Researcher: A phenylalanine sits among the helices of the binding site on our target, an Hpt domain-containing protein. The binder is an 85-residue minibinder.

Target: MAASTSSTHPGDPAEVAAGLSTGADTVGLPVTPVRDPAVEMLPLLEPAALEALTEDTGAPGMALQFARDFAGLWDQRHARLRNSVEQEDLTMAIDAAISLKVTSALVGGSRLAHLAHTLDTALRQGNLREAPTLLALIAIHGHDTIAELRRQHDLPSA

Starting binder: MDILEILQSINSGDGDDVFDDLLLEIYEEYKSEFDPESDEALTKFFKKYLRKLAEERGIKFSEENIEEVAEFLAYRLKIRLRKER

Structure prediction before any mutation:
Amino acid sequence: MAASTSSTHPGDPAEVAAGLSTGADTVGLPVTPVRDPAVEMLPLLEPAALEALTEDTGAPGMALQFARDFAGLWDQRHARLRNSVEQEDLTMAIDAAISLKVTSALVGGSRLAHLAHTLDTALRQGNLREAPTLLALIAIHGHDTIAELRRQHDLPSA
Amino acid sequence: MDILEILQSINSGDGDDVFDDLLLEIYEEYKSEFDPESDEALTKFFKKYLRKLAEERGIKFSEENIEEVAEFLAYRLKIRLRKER
């Protein structure tokens, strides 16, 4: 009697979510902050960060150039992070994660900065179990952060 | 090294031997003032160093940004010093 109750419900995402990473929500286990699911509630881009950089440095061209370089170097930075994690080169992976965290924070990419911080923390603990999930989230939210940064500042694609 | 150069080097992201050598120069100049074995001591040193650079340039960098940059510099120096070992 199992299989054939197809409820063709318009707008029901139940079929879409079946078989994908149905994450283990807190199922009564002790809370361990291995990752922070609140990351998607963080803003994708905080324009105040680059405004602060501009106001405080007295070099307005520097803040825009920093943003331009961040966007233009994203693919290279992301590949370095991914490759170092996959090769289990923890020293370089932590370096890449910290570098992403700092640069993301400076451009106002709060979501991406939080993801990079979470990965850095896991790597320092020797916990590679969550690394593939964090890398996938970094890829998705990094792409969106770069797109938003380019939109807000009229930066060219690639 | 000034703070604008530091920011641009961090953003470039390349394993930059020139940048790492500049960090080593800072370490050699001030090494009697901090303990390179302590992550907390290295970060505290670089926060002090960045505040000094910002003051010299008339820059009022936020403490949040100073903390982030200092943590990165401290880790890069640790990596560089391990290679000397």
């Amino acid at each position: 009697m199992a299989a054939s109750t197809s409820s063709t419900h318009p707008g029901d995402p139940a079929e879409v979510a079946a078989g994908l990473s149905t994450g283990a929500d807190t199922v009564g286990l002790p809370v361990t902050p291995v990752r922070d699911p609140a990351v998607e509630m963080l803003p994708l881009l905080e324009p105040a960060a680059l405004e602060a950089l501009t106001e405080d440095t007295g070099a307005p061209g520097m803040a825009l150039q920093f943003a331009r370089d961040f966007a233009g170097l994203w693919d290279q930075r992301h590949a370095r992070l991914r490759n170092s994690v996959e090769q289990e080169d923890l020293t370089m992976a932590i370096d890449a994660a910290i570098s992403l965290k700092v640069t993301s924070a400076l451009v106002g990419g709060s979501r991406l900065a939080h993801l990079a911080h979470t990965l850095d923390t896991a790597l320092r603990q020797g916990n590679l179990r969550e690394a593939p999930t964090l890398l996938a989230l970094i890829a998705i939210h990094g792409h969106d952060t770069i797109a938003e940064l380019r939109r807000q500042h009229d930066l060219p694609s690639a | 090294m000034d703070i604008l150069e530091i920011l641009q080097s961090i953003n470039s992201g390349d394993g930059d031997d020139v940048f790492d050598d500049l960090l080593l120069e800072i370490y050699e100049e001030y090494k009697s003032e901090f303990d390179p074995e302590s992550d907390e001591a290295l970060t505290k040193f670089f926060k002090k160093y960045l505040r000094k650079l910002a003051e010299e340039r008339g820059i009022k960098f936020s403490e949040e940004n100073i903390e982030e940059v200092a943590e990165f510099l401290a880790y890069r120096l640790k990596i560089r010093l391990r290679k000397e070992r």

Modeller: Every structure and outcome here is computed rather than measured.

Researcher: Binder L4 rests on target T57 and M62, F72 on target I98 and S99, and I10 only brushes the surface. Do the replacements L4M, I10F and F72S together damage the interface?

Modeller: Yes, predicted binding suffers, so the starting design stays. M4 adds target A59 and F10 makes a backbone hydrogen bond to target R77, but S72 hardly reaches the target. Losing that aromatic packing may outweigh the gains.

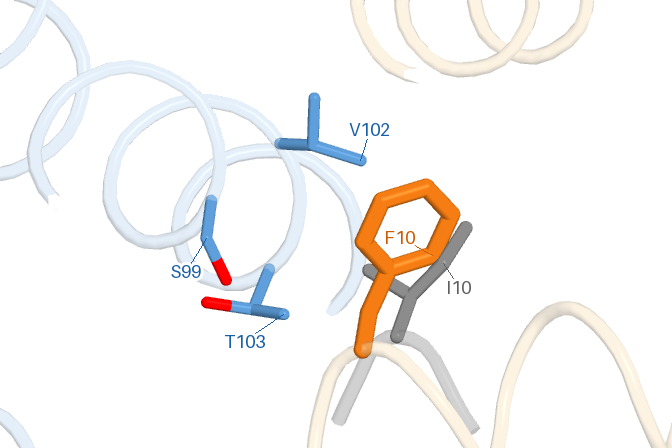
Binder I10F near target S99, V102 and T103, with the old side chain gray, the new one orange and target residues blue. Only one of the repeated predictions is pictured each time, with dashes for its possible hydrogen bonds; the description keeps to bonds found in a majority of the models.

Researcher: Binder N11 hydrogen-bonds to the backbone of target F66 and nestles against F66, D69, F70 and T103. Binder R76 forms a salt bridge with target D95. Where does a design with I10S, N11W and R76N land?

Modeller: Far below the start, with no reliable predicted pose. Removing two polar anchors could be responsible.

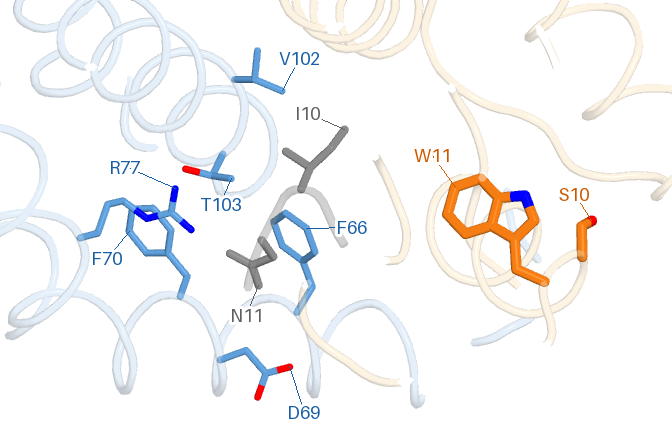
Binder N11W and I10S, overlaid on the earlier pose, near target F66, F70 and V102.

Researcher: Binder N65 touches target L106, while Y75 lies on target I94, D95 and I98 and hydrogen-bonds to T91's backbone. Do L4F, N65V and Y75E favour binding or disfavour it?

Modeller: They are predicted to disfavour it. F4 and V65 keep the old partners. E75 pairs with target R124 but retains only I98 from tyrosine's contacts, suggesting that a salt bridge cannot replace the ring's broad coverage.

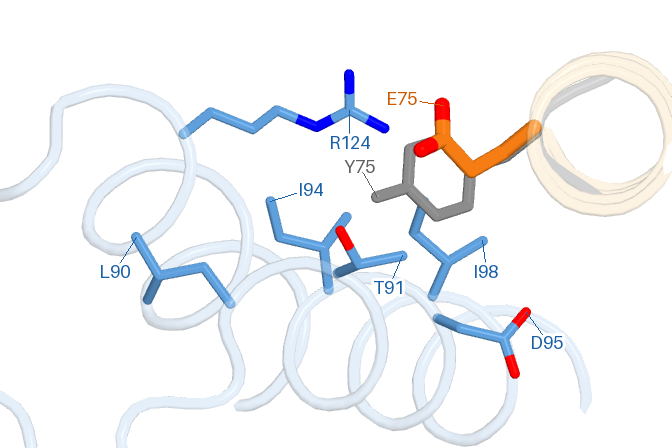
Binder Y75E near target T91, I94, I98 and R124.

Researcher: Binder D39, unlike N11, has no steady partner. With N11Q and D39Q, would the binder hold on more firmly?

Modeller: No, less firmly in the prediction. Q11 adds a hydrogen bond to target F70's backbone, while binder I79 leaves target D95. The longer amide may shift the fit.

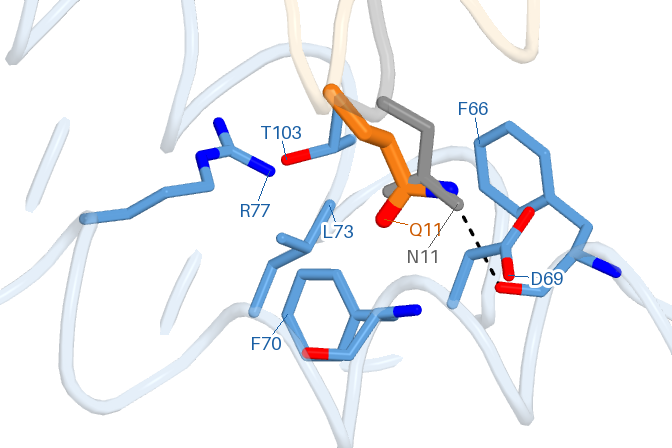
Binder N11Q near target F66, D69, F70 and T103.

Researcher: Binder K60 grazes target D56, and E71 pairs with target K101. Do K60Q and E71R damage the interface?

Modeller: Yes, binding is expected to suffer. Q60 still grazes D56, but R71 finds no stable contact. Reversing the charge opposite a lysine is the probable cost.

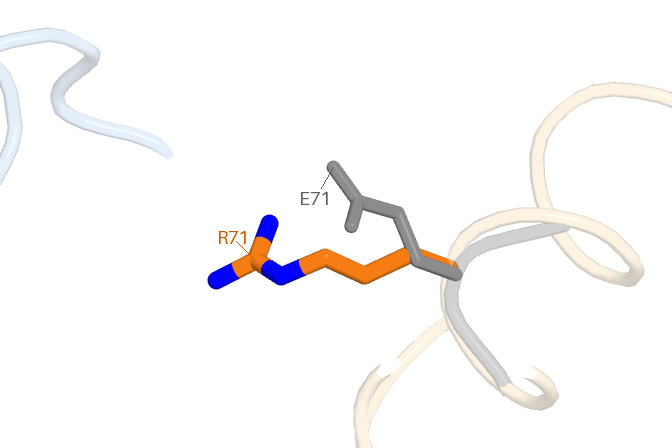
Binder E71R, with the old binder overlaid on the new pose and no target residue near enough to draw.

Researcher: Binder F61 skims target D56, E68 rests on target V102, and R76 has its salt bridge. Where do F61Y, E68H and R76F land?

Modeller: Below the start, as modelled. Y61 settles on D56 and H68 on target A105, but uncharged F76 cannot pair with target D95, which may be decisive.

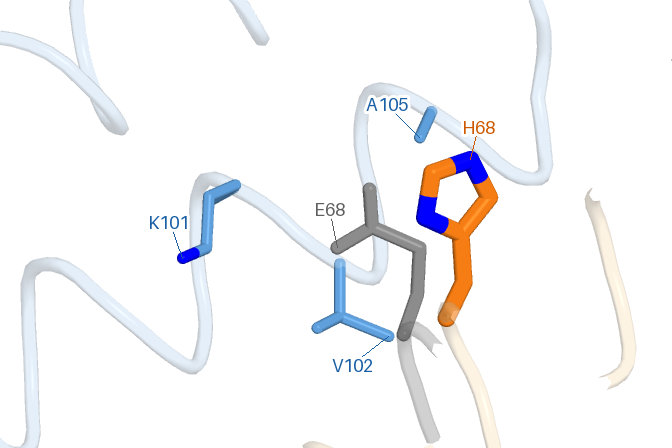
Binder E68H near target K101, V102 and A105.

Researcher: Binder S12 skims target L73 and R77, and D14, in a loop, has no lasting contact. Do S12E and D14I favour binding?

Modeller: They disfavour it in the prediction. I14 meets target R80, but binder L4 loses target T57 and binder I79 loses target D95, perhaps outweighing the gain.

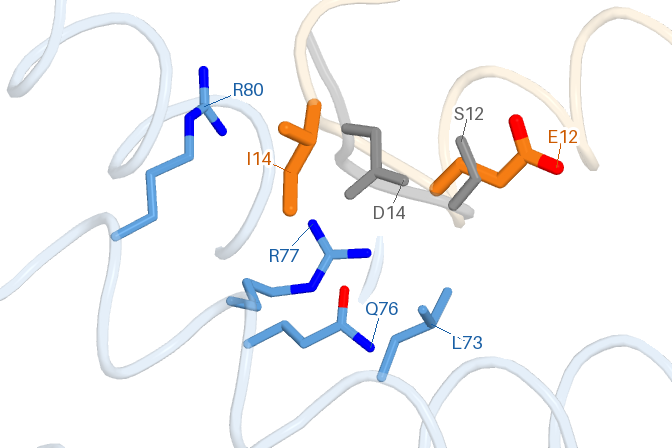
Binder S12E and D14I near target L73, Q76, R77 and R80.

Researcher: Binder L7 lightly touches target F66 and L106, and E71 has its salt bridge. Would L7R and E71K give a firmer hold?

Modeller: No, a far weaker predicted one, with no dependable pose. Arginine probably suits that nonpolar patch poorly, and lysine would repel target K101.

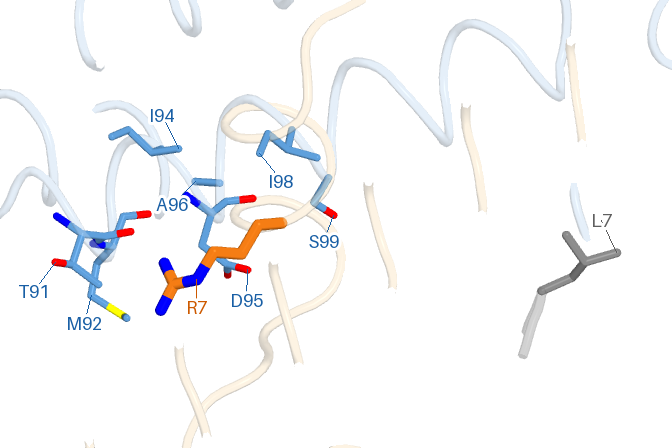
Binder L7R, overlaid on the earlier pose, with target T91, I94, D95 and I98.

Researcher: Binder R82 hydrogen-bonds to target T91. Do L7A, K60L and R82N damage the interface?

Modeller: Yes, predicted binding suffers greatly. The pose is uncertain, so contacts cannot say which replacement matters.

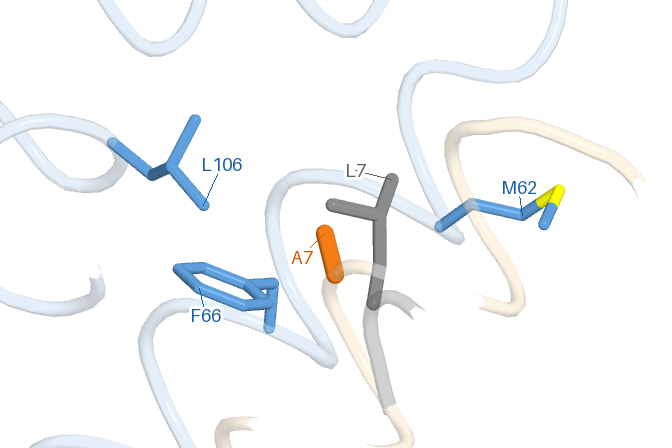
Binder L7A near target M62, F66 and L106.

Researcher: Binder I59, in the same loop as F61, leans on target T57. Where do D39N, I59E and F61S land?

Modeller: Far below the start, with no settled pose predicted. Stripping two hydrophobic side chains may loosen the loop.

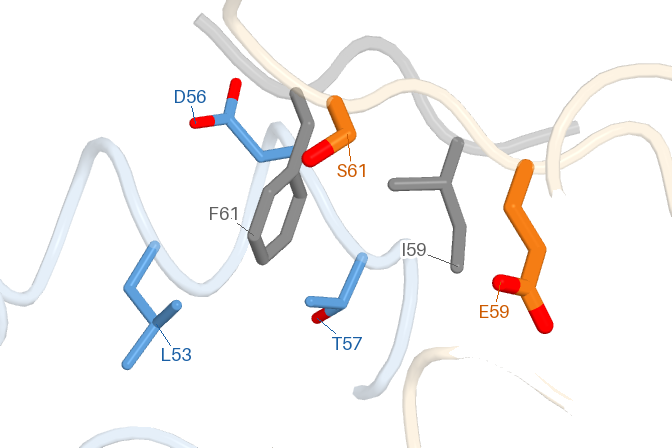
Binder I59E and F61S near target L53, D56 and T57.

Researcher: Binder I10 brushes target V102 and T103, while R76 pairs with target D95. Do I10L and R76L favour binding?

Modeller: They are predicted to disfavour it strongly, leaving the placement unclear. The lost charge pair is again a suspect, though not isolated.

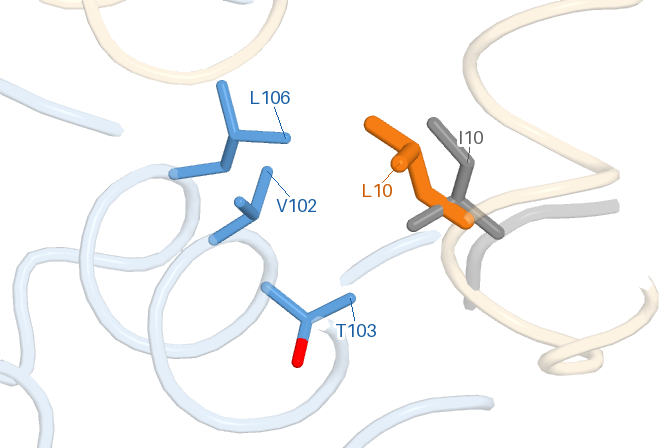
Binder I10L near target V102, T103 and L106.

Researcher: Would I10A and F72D, which replaces the ring on target I98 and S99, give a firmer hold?

Modeller: No, a much weaker one is expected, and no trustworthy pose emerges. Burying a carboxylate against isoleucine is probably costly.

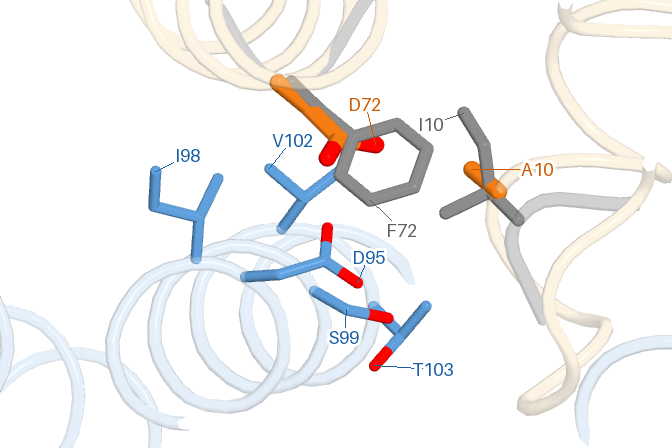
Binder F72D and I10A near target I98, S99 and V102.

Researcher: Binder D39, on the third helix, lacks a partner, and N65, on the fourth, touches target L106. Do D39E and N65H damage the interface?

Modeller: No, predicted binding benefits, and this becomes the best design so far. E39 forms a salt bridge with target R124, probably through its extra reach. H65 keeps L106 and hydrogen-bonds to target D56. Either or both could help.

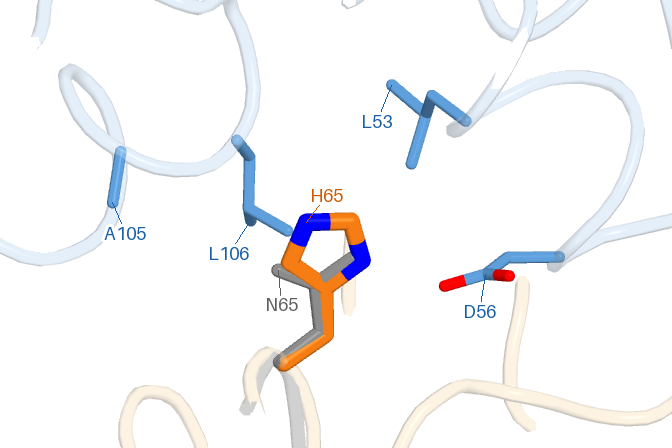
Binder N65H near target D56, A105 and L106.

Researcher: In that design, binder S62 hydrogen-bonds to target D56 through backbone and side chain, and I10 remains peripheral. Where does adding I10F and S62T land?

Modeller: Below the best design so far, as computed. F10 gains target V102, but binder F61, T62 and H65 all lose their hold on D56, which may explain the drop.

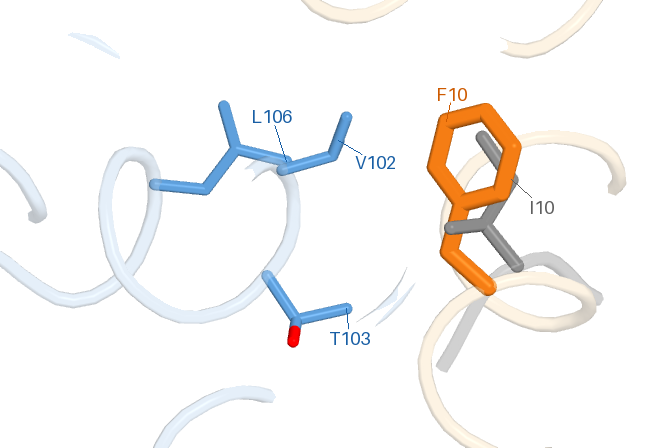
Binder I10F near target V102, T103 and L106.

Researcher: Binder I59 now touches target D56 and T57. E68 pairs with target K101 and rests on V102 and A105, while binder V69 grazes target V102 and L106. Do I59M, E68N and V69F favour binding?

Modeller: They are predicted to favour it, and all three carry forward. M59 keeps T57, N68 keeps V102, and F69 covers V102 and L106. Binder I10 also gains target S99 and V102. Fuller packing may outweigh the lost salt bridge and hydrogen bonds to D56.

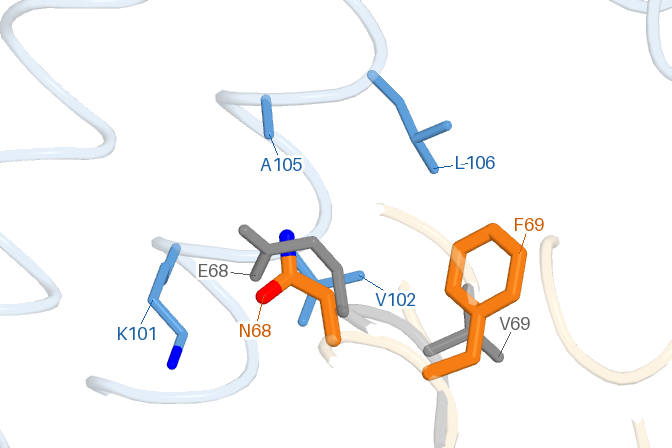
Binder E68N and V69F near target K101, V102 and L106.

Researcher: Here binder D14 skims target Q76 and R80, and binder E64 has no steady partner. Would D14E and E64K give a firmer hold?

Modeller: No, a weaker one, as modelled. Neither new residue engages, and binder L7, I10 and N11 each lose a contact. The effect seems indirect.

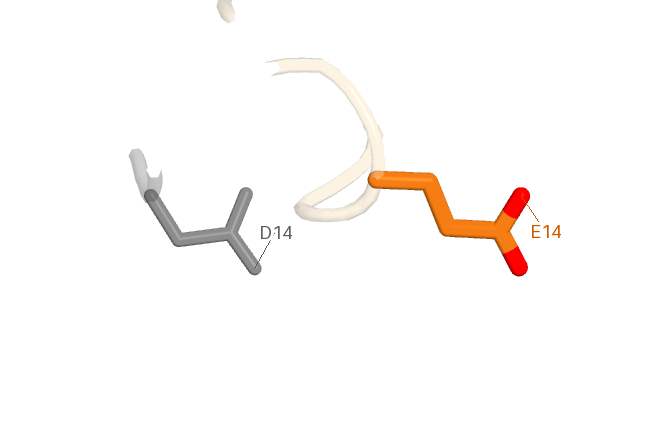
Binder D14E, with the old binder overlaid on the new pose and no target residue near enough to draw.

Researcher: Binder L7 now lies on target M62 and F66, and N11 on target F66, F70 and T103. Do L7F and N11W damage the interface?

Modeller: Yes, predicted binding suffers. Both rings reach more residues, including target L106, but binder G13 loses its backbone hydrogen bond to target R80. Their bulk may displace the neighbouring loop.

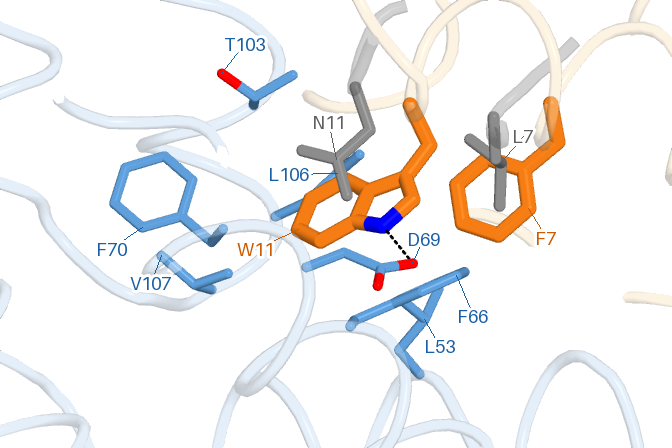
Binder N11W and L7F near target F66, F70, L106 and V107.

Researcher: Binder M59 touches target T57, F61 covers target D56 and T57, and N68 meets target V102. Where do M59L, F61Y and N68H land?

Modeller: Far below the best design so far, in the prediction. H68 adds target A105, but L59 and Y61 ease off T57, and binder K60 loses a backbone hydrogen bond with D56. Binder N11 also leaves target F70 and T103, suggesting a wider shift.

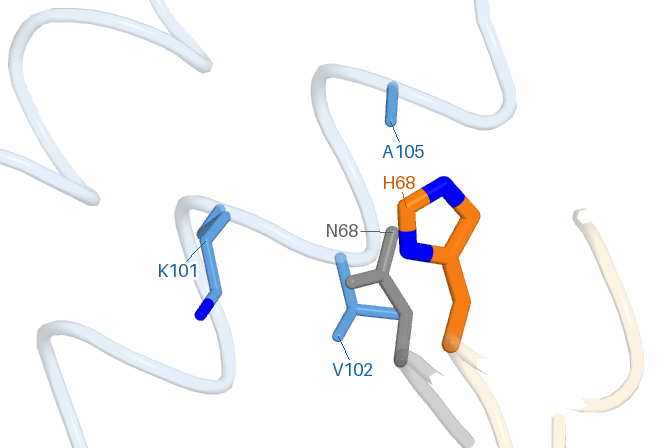
Binder N68H near target K101, V102 and A105.

Researcher: Which design is best overall?

Modeller: The one carrying D39E, I59M, N65H, E68N and V69F, which is predicted to be far better than the start, with a confidently modelled interface.

Final binder: MDILEILQSINSGDGDDVFDDLLLEIYEEYKSEFDPESEEALTKFFKKYLRKLAEERGMKFSEEHIENFAEFLAYRLKIRLRKER

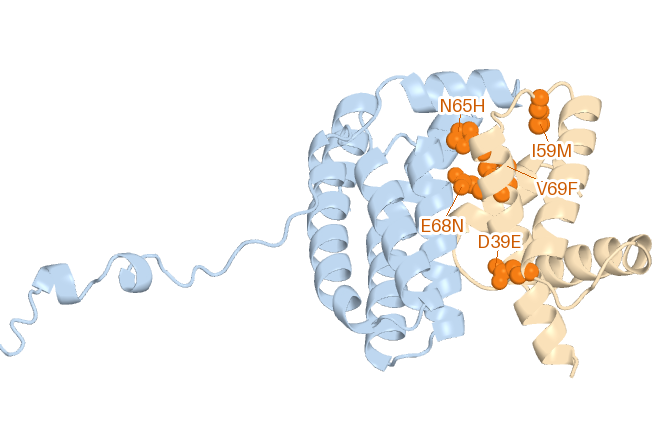
The final complex, with the target pale blue, the binder pale orange and side chains that differ from the start as orange spheres.

Researcher: What does this target want from a binder?

Modeller: Replacements came in groups, so individual roles are inferred. The predictions favour aromatic rings along the binder's fourth helix: F69 on target V102 and L106, F72 on target I98, and Y75 across target T91, I94 and I98. Around them, they favour matched charges, with binder E39, E71 and R76 facing target R124, K101 and D95 respectively.

On the binder's first helix, they favour aliphatic L4, L7 and I10, and a compact N11 against target F66 and F70. Hydrophobic M59 and F61 suit the binder loop over target T57.

They argue against reversing binder E71, neutralising R76, making F72 or Y75 small or acidic, and enlarging N11, even when a bigger side chain touches more of the target.